User: How does an antibody grip a helical surface where greasy side chains lie among charged and polar ones? The target is a MerR family transcriptional regulator from Neisseriaceae, possibly one domain of it.

Target: MMNISQAAAESGLSSKQIRDYEKHGLIASAARSEAGYRRYGQADLARLRFIRHAREVGFSLPQIGQLLSLQHNPQ

Starting Fv: VH: EVQLLESGGGVVQPGGSLRLSCAASGFTFSEFSMNWVRQAPGRGLEWVSAIIDDGSRIYYADSVKGRFTISRDNSKNTLYLQMNSLRAEDTAVYYCAKGPFGGFVLYLIEILYYWGQGTLVTVSS VL: DIVMTQSPLSLPVTPGEPASISCRSSQSLQKSKNINLLDWYLQKPGQSPQLLIYLVSKRFSGVPDRFSGSGSGTDFTLKISRVEAEDVGVYYCMQGTQPPYTFGQGTRLEIK

The predicted pose of the binder on its target:
Amino acid sequence: MMNISQAAAESGLSSKQIRDYEKHGLIASAARSEAGYRRYGQADLARLRFIRHAREVGFSLPQIGQLLSLQHNPQ
Amino acid sequence: EVQLLESGGGVVQPGGSLRLSCAASGFTFSEFSMNWVRQAPGRGLEWVSAIIDDGSRIYYADSVKGRFTISRDNSKNTLYLQMNSLRAEDTAVYYCAKGPFGGFVLYLIEILYYWGQGTLVTVSS
Amino acid sequence: DIVMTQSPLSLPVTPGEPASISCRSSQSLQKSKNINLLDWYLQKPGQSPQLLIYLVSKRFSGVPDRFSGSGSGTDFTLKISRVEAEDVGVYYCMQGTQPPYTFGQGTRLEIK
């Protein structure tokens, strides 16, 4: 598990972007440490990397949310 | 600058084999899906095969399934196409094409961002 | 397989005039609301194909703004507002929604 600064470094995002994506529901609300700090796991990192690349391609946040809801859809 | 360079094309008899290579540079090869697309002389484009970033998912056109094998070596930034049991209808220019970030392919999203110059395969008796 | 059908197959155009190419799919290309997986490629004489437009309407890097794409579901259009000599070539649409990924037959744009 990592804090928001480590998650930002590992995903190539800023801490502000990560909080913004949480606010938009693109990632789950972060688990909290005993001291109340946000914690992020490997599944969170994979999702953050996906979001970063999708933004680079030009998907909007609503479009990314739609794609993430389809993660098991092979149609 | 993204660069893709195909090699290994040539003239081969029906039933023969060839192995195509595509040398990639200018991007982190191991993060992206890769594709082969072919074009028979005077004809349109036909998608042949795709491989996800880590090689764990592979797709083929029905016309080549069982005869062609796509693979990648991420340590050498190289994409391969092993072509067996070649037929006259396999005669084409074969292009290597860079697809999207590997995670996109899990949602079946394909966009062919960059293409190589192609290598000609001629299957002729 | 999703069949992609382009029209016209041959498109002679006077320089400076607009051009329009239609692409229709046998199945919806809509992945979800406002996401359709339809791309456009140009193959200039003697060259490899190059990406022009992806996700229906997004111009790839370096593509002039005289190129635009529109459509949804099964009907898509590529427009060139003012054709230039460098636009000569064969235009292909491609569906990117499911393997096997499939192209239209191509539209040959020529200067008359």

Advisor: It must cover nonpolar patches without stranding polar groups away from water. All structures and outcomes here are computed, not measured. Numbering runs sequentially along each chain; H: marks the heavy chain, L: the light, and target residues are unprefixed.

User: Take H:F101Y + H:G103P + H:Y113F + L:S32L. H:Phe101 contacts Arg49, Phe50 and His53; H:Gly103 grazes Phe50, H:Tyr113 grazes Val57, and L:Ser32 hydrogen-bonds to Gln66. What is the expected effect?

Advisor: Expected to enhance binding; this becomes the incumbent. H:Tyr101 keeps those contacts, H:Pro103 meets Phe50, H:Phe113 meets Val57, and L:Leu32 covers Gln66, Leu67 and Leu70. Added nonpolar contact probably helps, though no edit is isolated.

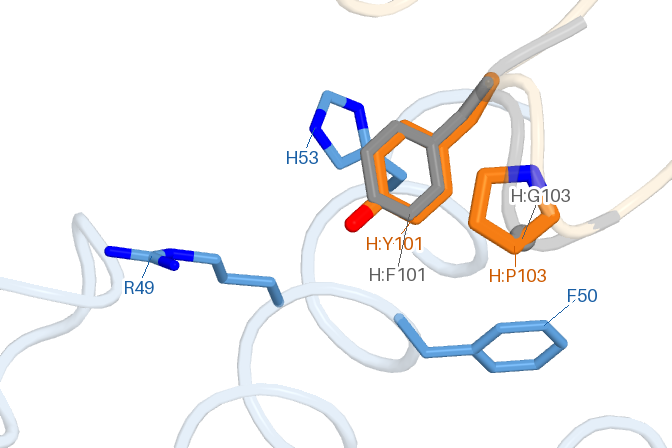
H:F101Y and H:G103P by Arg49, Phe50 and His53, with old side chains gray, new ones orange and target residues blue. In every panel, a dashed line is a polar contact in that particular model; the text goes by what most predictions agree on, which may be fewer bonds.

User: H:Tyr107 touches Phe50 and Leu70 and hydrogen-bonds to Gln71; L:Asn34's backbone bonds to Gln63. After H:Y107L + L:N34D, is binding more or less avid?

Advisor: More avid, the predictions suggest, so both carry forward. H:Leu107 keeps the packing without the hydrogen bond, and L:Asp34 keeps the backbone bond. Leucine may fit this greasy patch better.

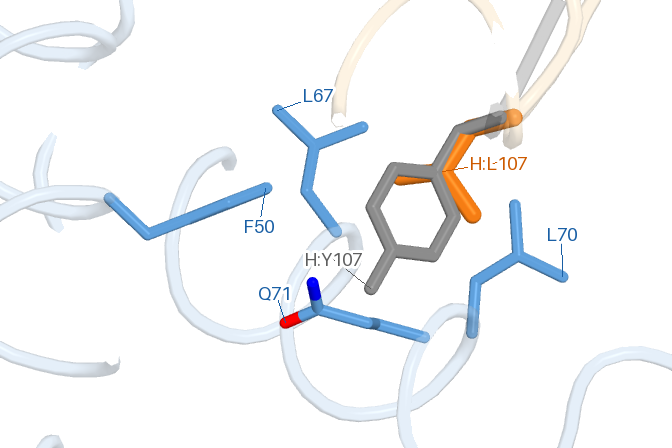
H:Y107L by Phe50, Leu67, Leu70 and Gln71.

User: Any penalty from H:E31D + H:F32L + H:F104Q + L:D34S? H:Glu31 grazes His53, H:Phe32 rests on it, H:Phe104 covers Phe50, His53 and Ala54, and L:Asp34 bonds to Gln63.

Advisor: Yes, a large predicted penalty. H:Leu32 and H:Gln104 lose steady contact, and L:Ser34 loses the bond. Uncovering Phe50 and Ala54 plausibly contributes.

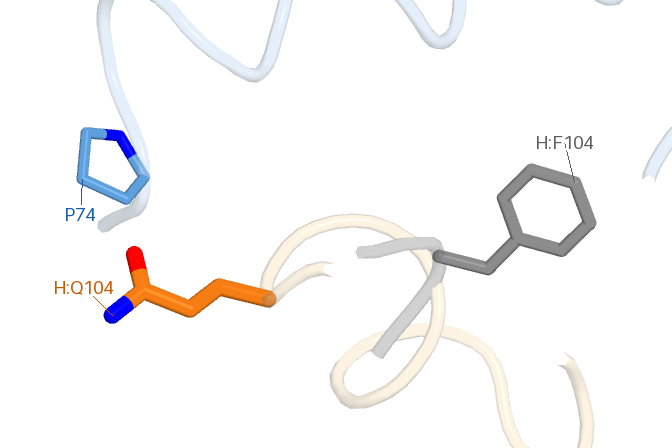
H:F104Q near Pro74, with the old binder overlaid on the new pose.

User: What should H:P103H + H:F104Y + L:L32R + L:L55K do? H:Pro103 and H:Phe104 share Phe50, L:Leu32 touches Gln66 and Leu67, and L:Leu55 touches Phe59.

Advisor: Expected to diminish binding sharply. The pose shifts: H:His103 disengages, H:Tyr104 leaves His53 and Ala54, and L:Arg32 leaves Leu67. New bonds from L:Lys55 to the target backbone apparently cannot compensate.

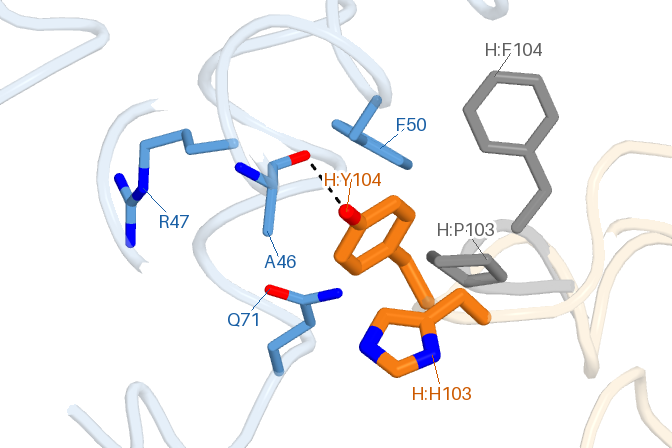
H:F104Y and H:P103H near Phe50 and Gln71, with the old binder overlaid on the new pose.

User: More or less avid after H:P103S + H:F104Y + H:L107P + L:L55M? The old heavy-chain residues all touch Phe50, and L:Leu55 touches Phe59.

Advisor: Far less avid, as modelled. L:Met55 retains Phe59, but the pose shifts, and of the edited residues only H:Tyr104 still holds Phe50. Dismantling that cluster is a likely cause.

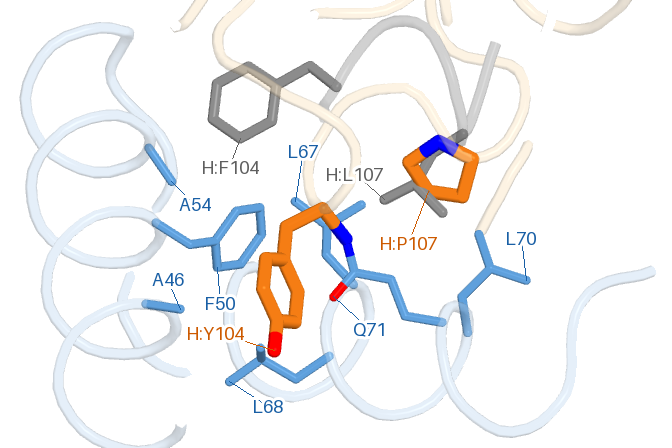
H:L107P and H:F104Y by Phe50, Leu70 and Gln71.

User: Any penalty from H:F32Y + L:L37V? H:Phe32 rests on His53; L:Leu37 has no steady contact.

Advisor: None predicted, and no bonus, so the incumbent stays. H:Tyr32 only grazes His53 and L:Val37 remains uninvolved, suggesting peripheral positions.

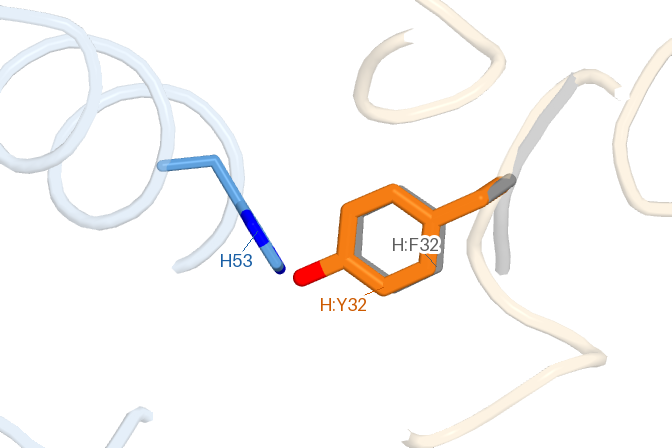
H:F32Y by His53.

User: What is expected of H:F32Y + H:F104L + H:L108G + L:K31L? H:Phe32 touches His53, and H:Phe104 touches Phe50, His53 and Ala54; H:Leu108 and L:Lys31 lack steady contacts.

Advisor: Expected to enhance binding, making this the incumbent. H:Leu104 fits against Phe50 and Ala54, L:Leu31 reaches Leu70, H:Tyr32 touches His53, and H:Gly108 makes no steady contact. Unedited H:Glu31 gains a salt bridge to Arg52. Better nonpolar fit and charge pairing may both contribute.

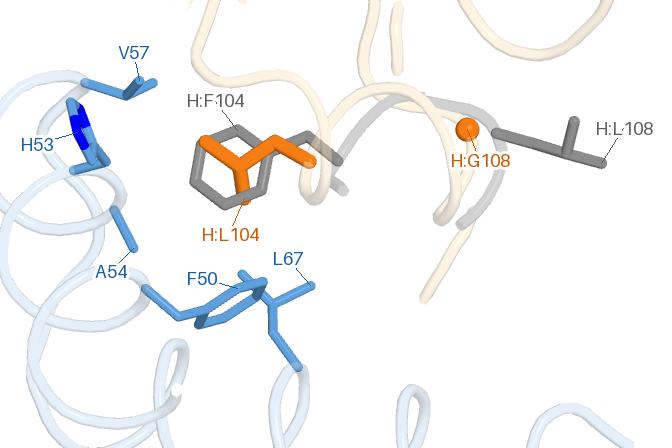
H:F104L and H:L108G near Phe50, His53 and Ala54.

User: More or less avid after H:L107W + H:F113L + L:K33A + L:K58Y? H:Leu107 touches Phe50, Leu67, Leu70 and Gln71, and H:Phe113 touches Val57. L:Lys33 grazes Gln66; L:Lys58 bonds to Gly58's backbone.

Advisor: Much less avid, by prediction. H:Trp107 reaches His72, but H:Leu113 disengages, and the Gly58 bond, the Arg52 bridge and H:Pro103's packing all go. Tryptophan's bulk may displace its neighbours.

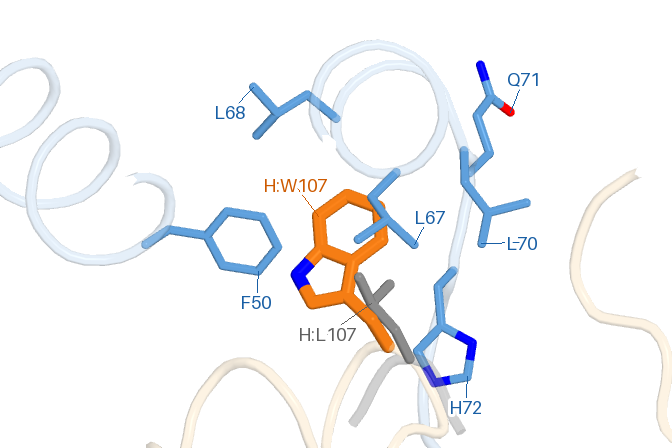
H:L107W by Phe50, Leu67, Leu70 and His72.

User: Any penalty from H:Y101K + H:L107R + L:L31M + L:I35V? H:Tyr101 touches Arg49, Phe50 and His53; H:Leu107 and L:Leu31 share Leu70; L:Ile35 touches Phe59, Gln63 and Leu67.

Advisor: Yes, a predicted penalty. H:Lys101 keeps only His53, both Leu70 contacts go, L:Val35 loses Leu67, and the Arg52 bridge breaks. Thinner packing and positive charge near the target's arginines could both hurt.

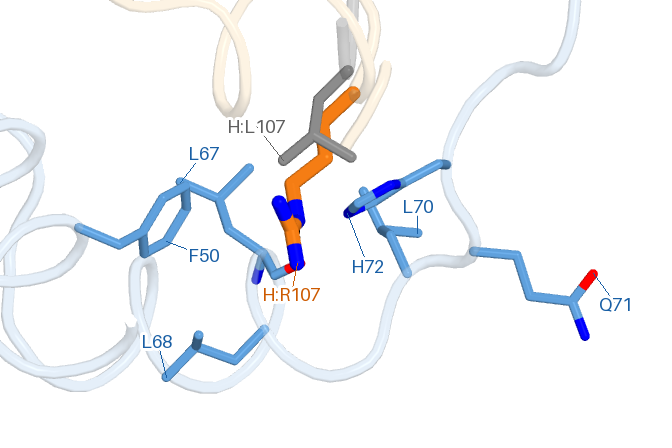
H:L107R by Phe50, Leu67 and Leu70.

User: What should H:P100E + H:Y101R do? H:Pro100 grazes Val57, and H:Tyr101 lies against Arg49, Phe50 and His53.

Advisor: Expected to diminish binding. H:Glu100 still only grazes Val57. H:Arg101 pairs with Glu56 but sits near Arg52, which loses H:Glu31. Repulsion may outweigh the new pairing.

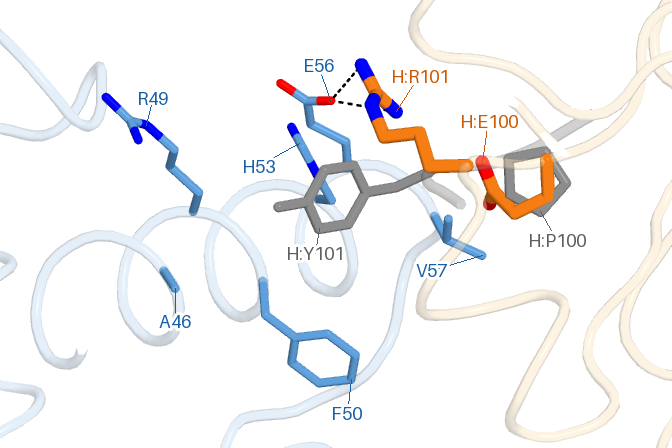
H:Y101R and H:P100E by His53, Glu56 and Val57.

User: More or less avid after H:L104I + H:I111L + L:L31F + L:Y54P? H:Leu104 touches Phe50 and Ala54, H:Ile111 grazes Val57, L:Leu31 touches Leu70, and L:Tyr54 bonds to Val57's backbone.

Advisor: Less avid, the model suggests. H:Ile104, H:Leu111 and L:Phe31 all add packing, but L:Pro54 cannot make the bond, and H:Glu31 loses Arg52 and His53. Those losses may dominate.

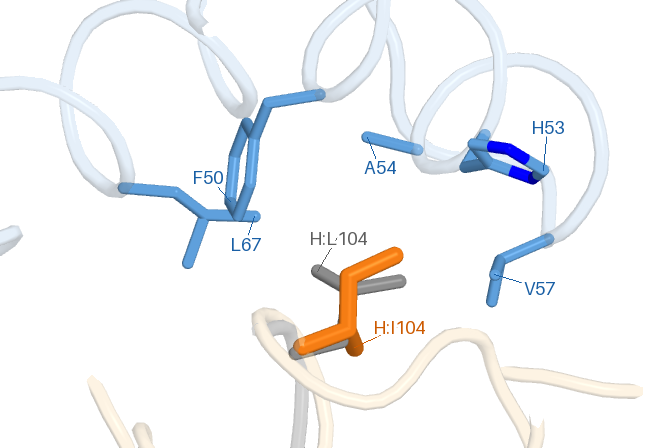
H:L104I by Phe50, His53 and Ala54.

User: Any penalty from H:L104Y + L:L32E? H:Leu104 touches Phe50 and Ala54; L:Leu32 touches Gln66 and Leu67.

Advisor: Yes, one is predicted. H:Tyr104 bonds to the backbone of Phe50 and Ala54, but H:Pro103 loses Phe50 and L:Glu32 loses Leu67. Hydrogen bonds seem a poor exchange for that packing.

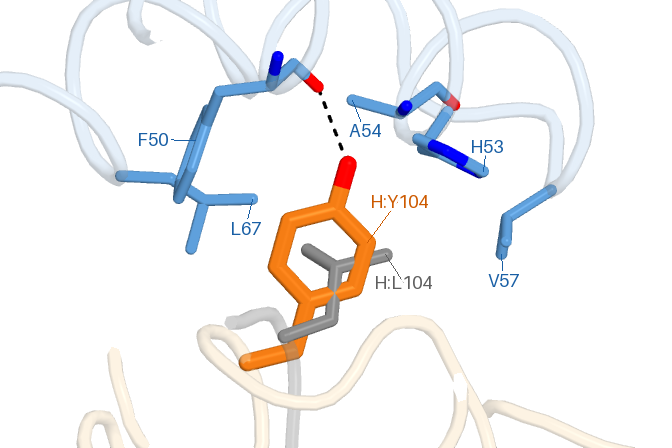
H:L104Y by Phe50, His53 and Ala54.

User: What is expected of H:L104W + L:L31F + L:L32F + L:Y54I? In order, the old residues touch Phe50 and Ala54; Leu70; Gln66 and Leu67; and Val57.

Advisor: Expected to diminish binding greatly. H:Trp104 spreads to Val57 and Phe59, and both new phenylalanines touch Leu70. However, H:Pro103 loses Phe50, H:Leu107 loses Leu67, and L:Ile54 lacks the backbone bond. Crowding is plausible.

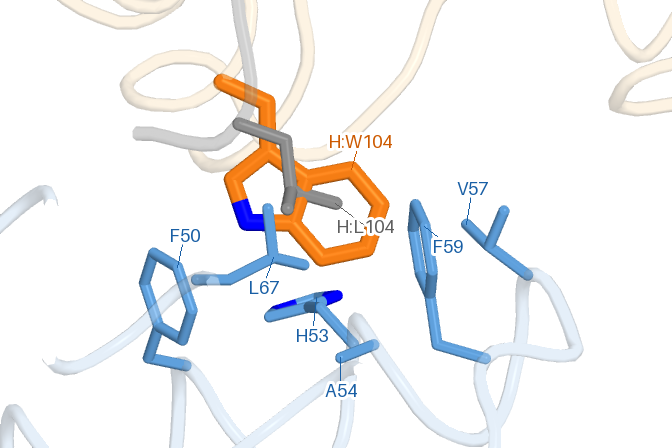
H:L104W by Phe50, Ala54, Val57 and Phe59.

User: Both H:Tyr32 and H:Tyr101 touch His53. More or less avid after H:Y32S + H:Y101F?

Advisor: Apparently neither; predicted binding is about unchanged, and the incumbent stays. H:Ser32 disengages, while H:Phe101 keeps Arg49, Phe50 and His53. The H:Tyr32 ring and H:Tyr101 hydroxyl look dispensable.

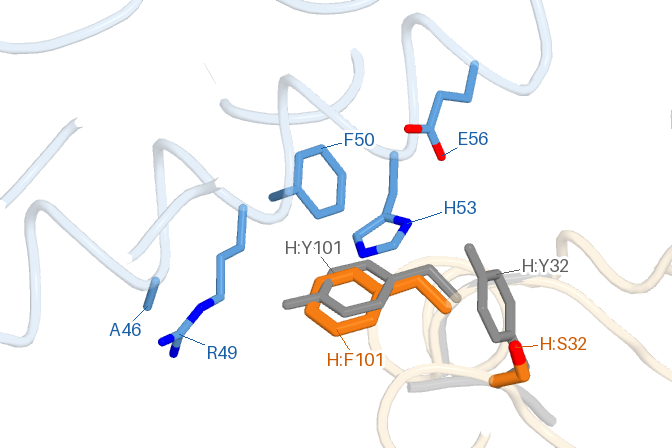
H:Y101F and H:Y32S near Arg49, Phe50 and His53.

User: Any penalty from H:Y101F + H:L104V? Both old residues touch Phe50, and H:Leu104 also reaches Ala54.

Advisor: Yes, a computed penalty, despite a new H:Glu31 bridge to Arg49. H:Phe101 keeps its contacts, but H:Val104 misses Ala54. Since H:Y101F appeared tolerated before, valine's shorter reach is the likelier cause.

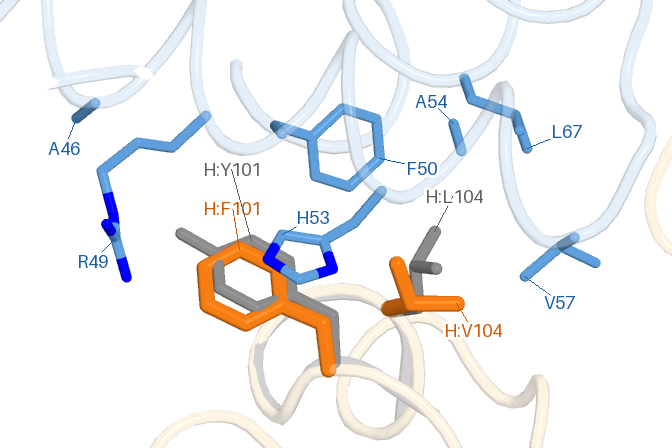
H:Y101F and H:L104V by Phe50, His53 and Ala54.

User: What should H:Y101S + L:D34T + L:Y54V + L:L55I do? H:Tyr101 touches Arg49, Phe50 and His53, L:Asp34 grazes Gln63, L:Tyr54 bonds to Val57, and L:Leu55 touches Phe59.

Advisor: Expected to have little effect, so the incumbent stays. H:Ser101 keeps only His53, and L:Val54 loses the bond. L:Thr34 bonding to Gln66 and L:Ile55 reaching Val57 may compensate.

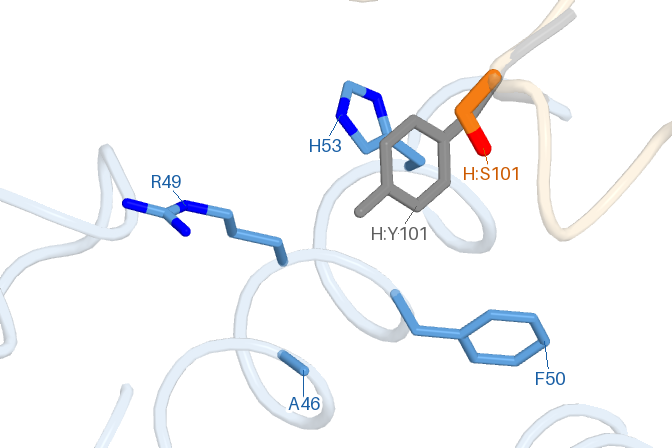
H:Y101S near Arg49, Phe50 and His53.

User: More or less avid after H:L107K + L:L32I? H:Leu107 touches Phe50, Leu67, Leu70 and Gln71; L:Leu32 touches Gln66 and Leu67.

Advisor: Neither, as modelled, and the incumbent remains. H:Lys107 lies against Phe50 and bonds to the backbone of Leu67 and Leu70, while L:Ile32 adds Gln63. Lysine's carbon chain may partly replace leucine.

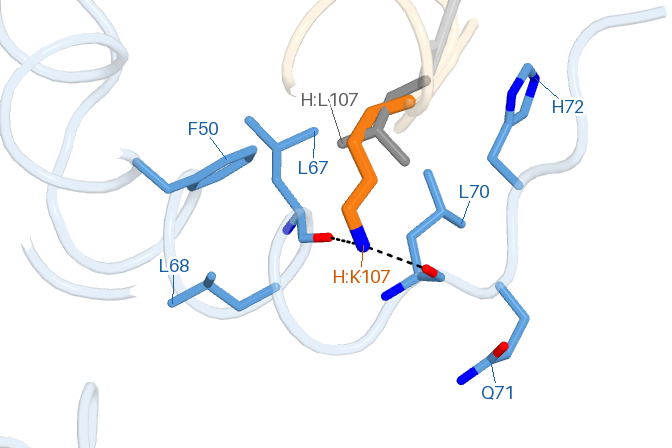
H:L107K by Phe50, Leu67 and Leu70.

User: Any penalty from H:L107S + L:L32G + L:K33V + L:L55Y? Both H:Leu107 and L:Leu32 touch Leu67, L:Lys33 grazes Gln66, and L:Leu55 touches Phe59.

Advisor: Yes, a predicted penalty. H:Ser107, L:Val33 and L:Tyr55 all gain hydrogen bonds, but H:Ser107 loses Phe50 and Leu70, L:Gly32 loses Leu67, and the Arg52 bridge breaks. The smaller residues probably leave too much uncovered.

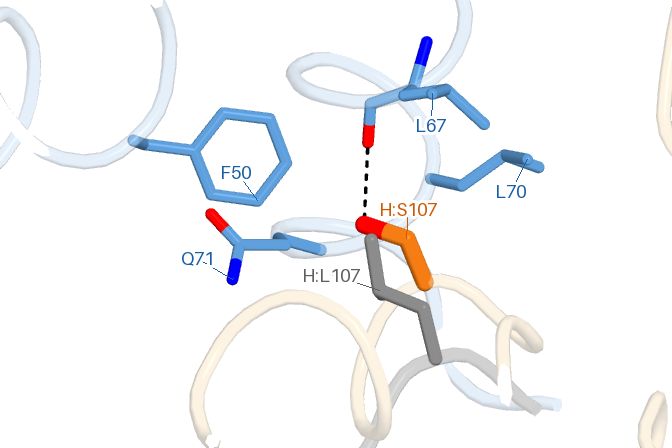
H:L107S near Phe50, Leu67 and Leu70.

User: Which design comes out best, and what does this target want?

Advisor: The incumbent completed by H:F32Y + H:F104L + H:L108G + L:K31L, predicted to bind far better than the start.

Final Fv: VH: EVQLLESGGGVVQPGGSLRLSCAASGFTFSEYSMNWVRQAPGRGLEWVSAIIDDGSRIYYADSVKGRFTISRDNSKNTLYLQMNSLRAEDTAVYYCAKGPYGPLVLLGIEILFYWGQGTLVTVSS VL: DIVMTQSPLSLPVTPGEPASISCRSSQSLQLLKDINLLDWYLQKPGQSPQLLIYLVSKRFSGVPDRFSGSGSGTDFTLKISRVEAEDVGVYYCMQGTQPPYTFGQGTRLEIK

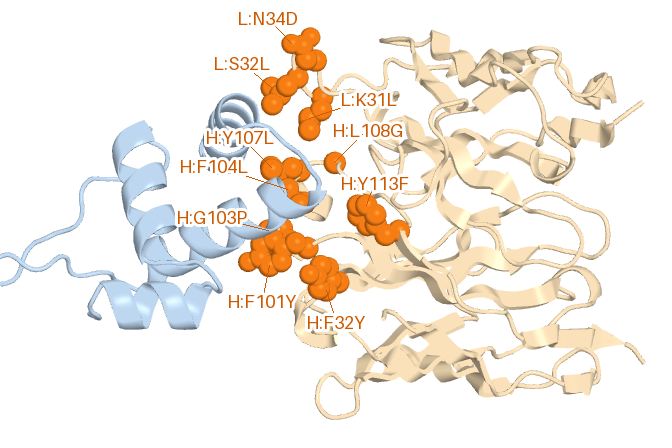
The final complex, with the target pale blue, the binder pale orange and side chains changed from the start as orange spheres.

The predictions favor medium-sized nonpolar side chains: H:Leu104 on Phe50 and Ala54, H:Pro103 beside it, and H:Leu107, L:Leu31 and L:Leu32 around Leu67 and Leu70. H:Ile109, L:Ile35 and L:Leu55 cover Phe59, and H:Phe113 covers Val57. At the edge, they favor acidic H:Glu31 facing Arg52 and an uncharged residue at position 101 of the heavy chain.

They disfavor positive charge at that position, tryptophan or very small residues in place of H:Leu107, and every tested replacement for H:Leu104. Hydrogen bonds from L:Tyr54 and L:Lys58 to the target backbone look negotiable, as does H:Leu107 when lysine preserves the Phe50 contact. Because edits come in groups, these preferences remain inferences.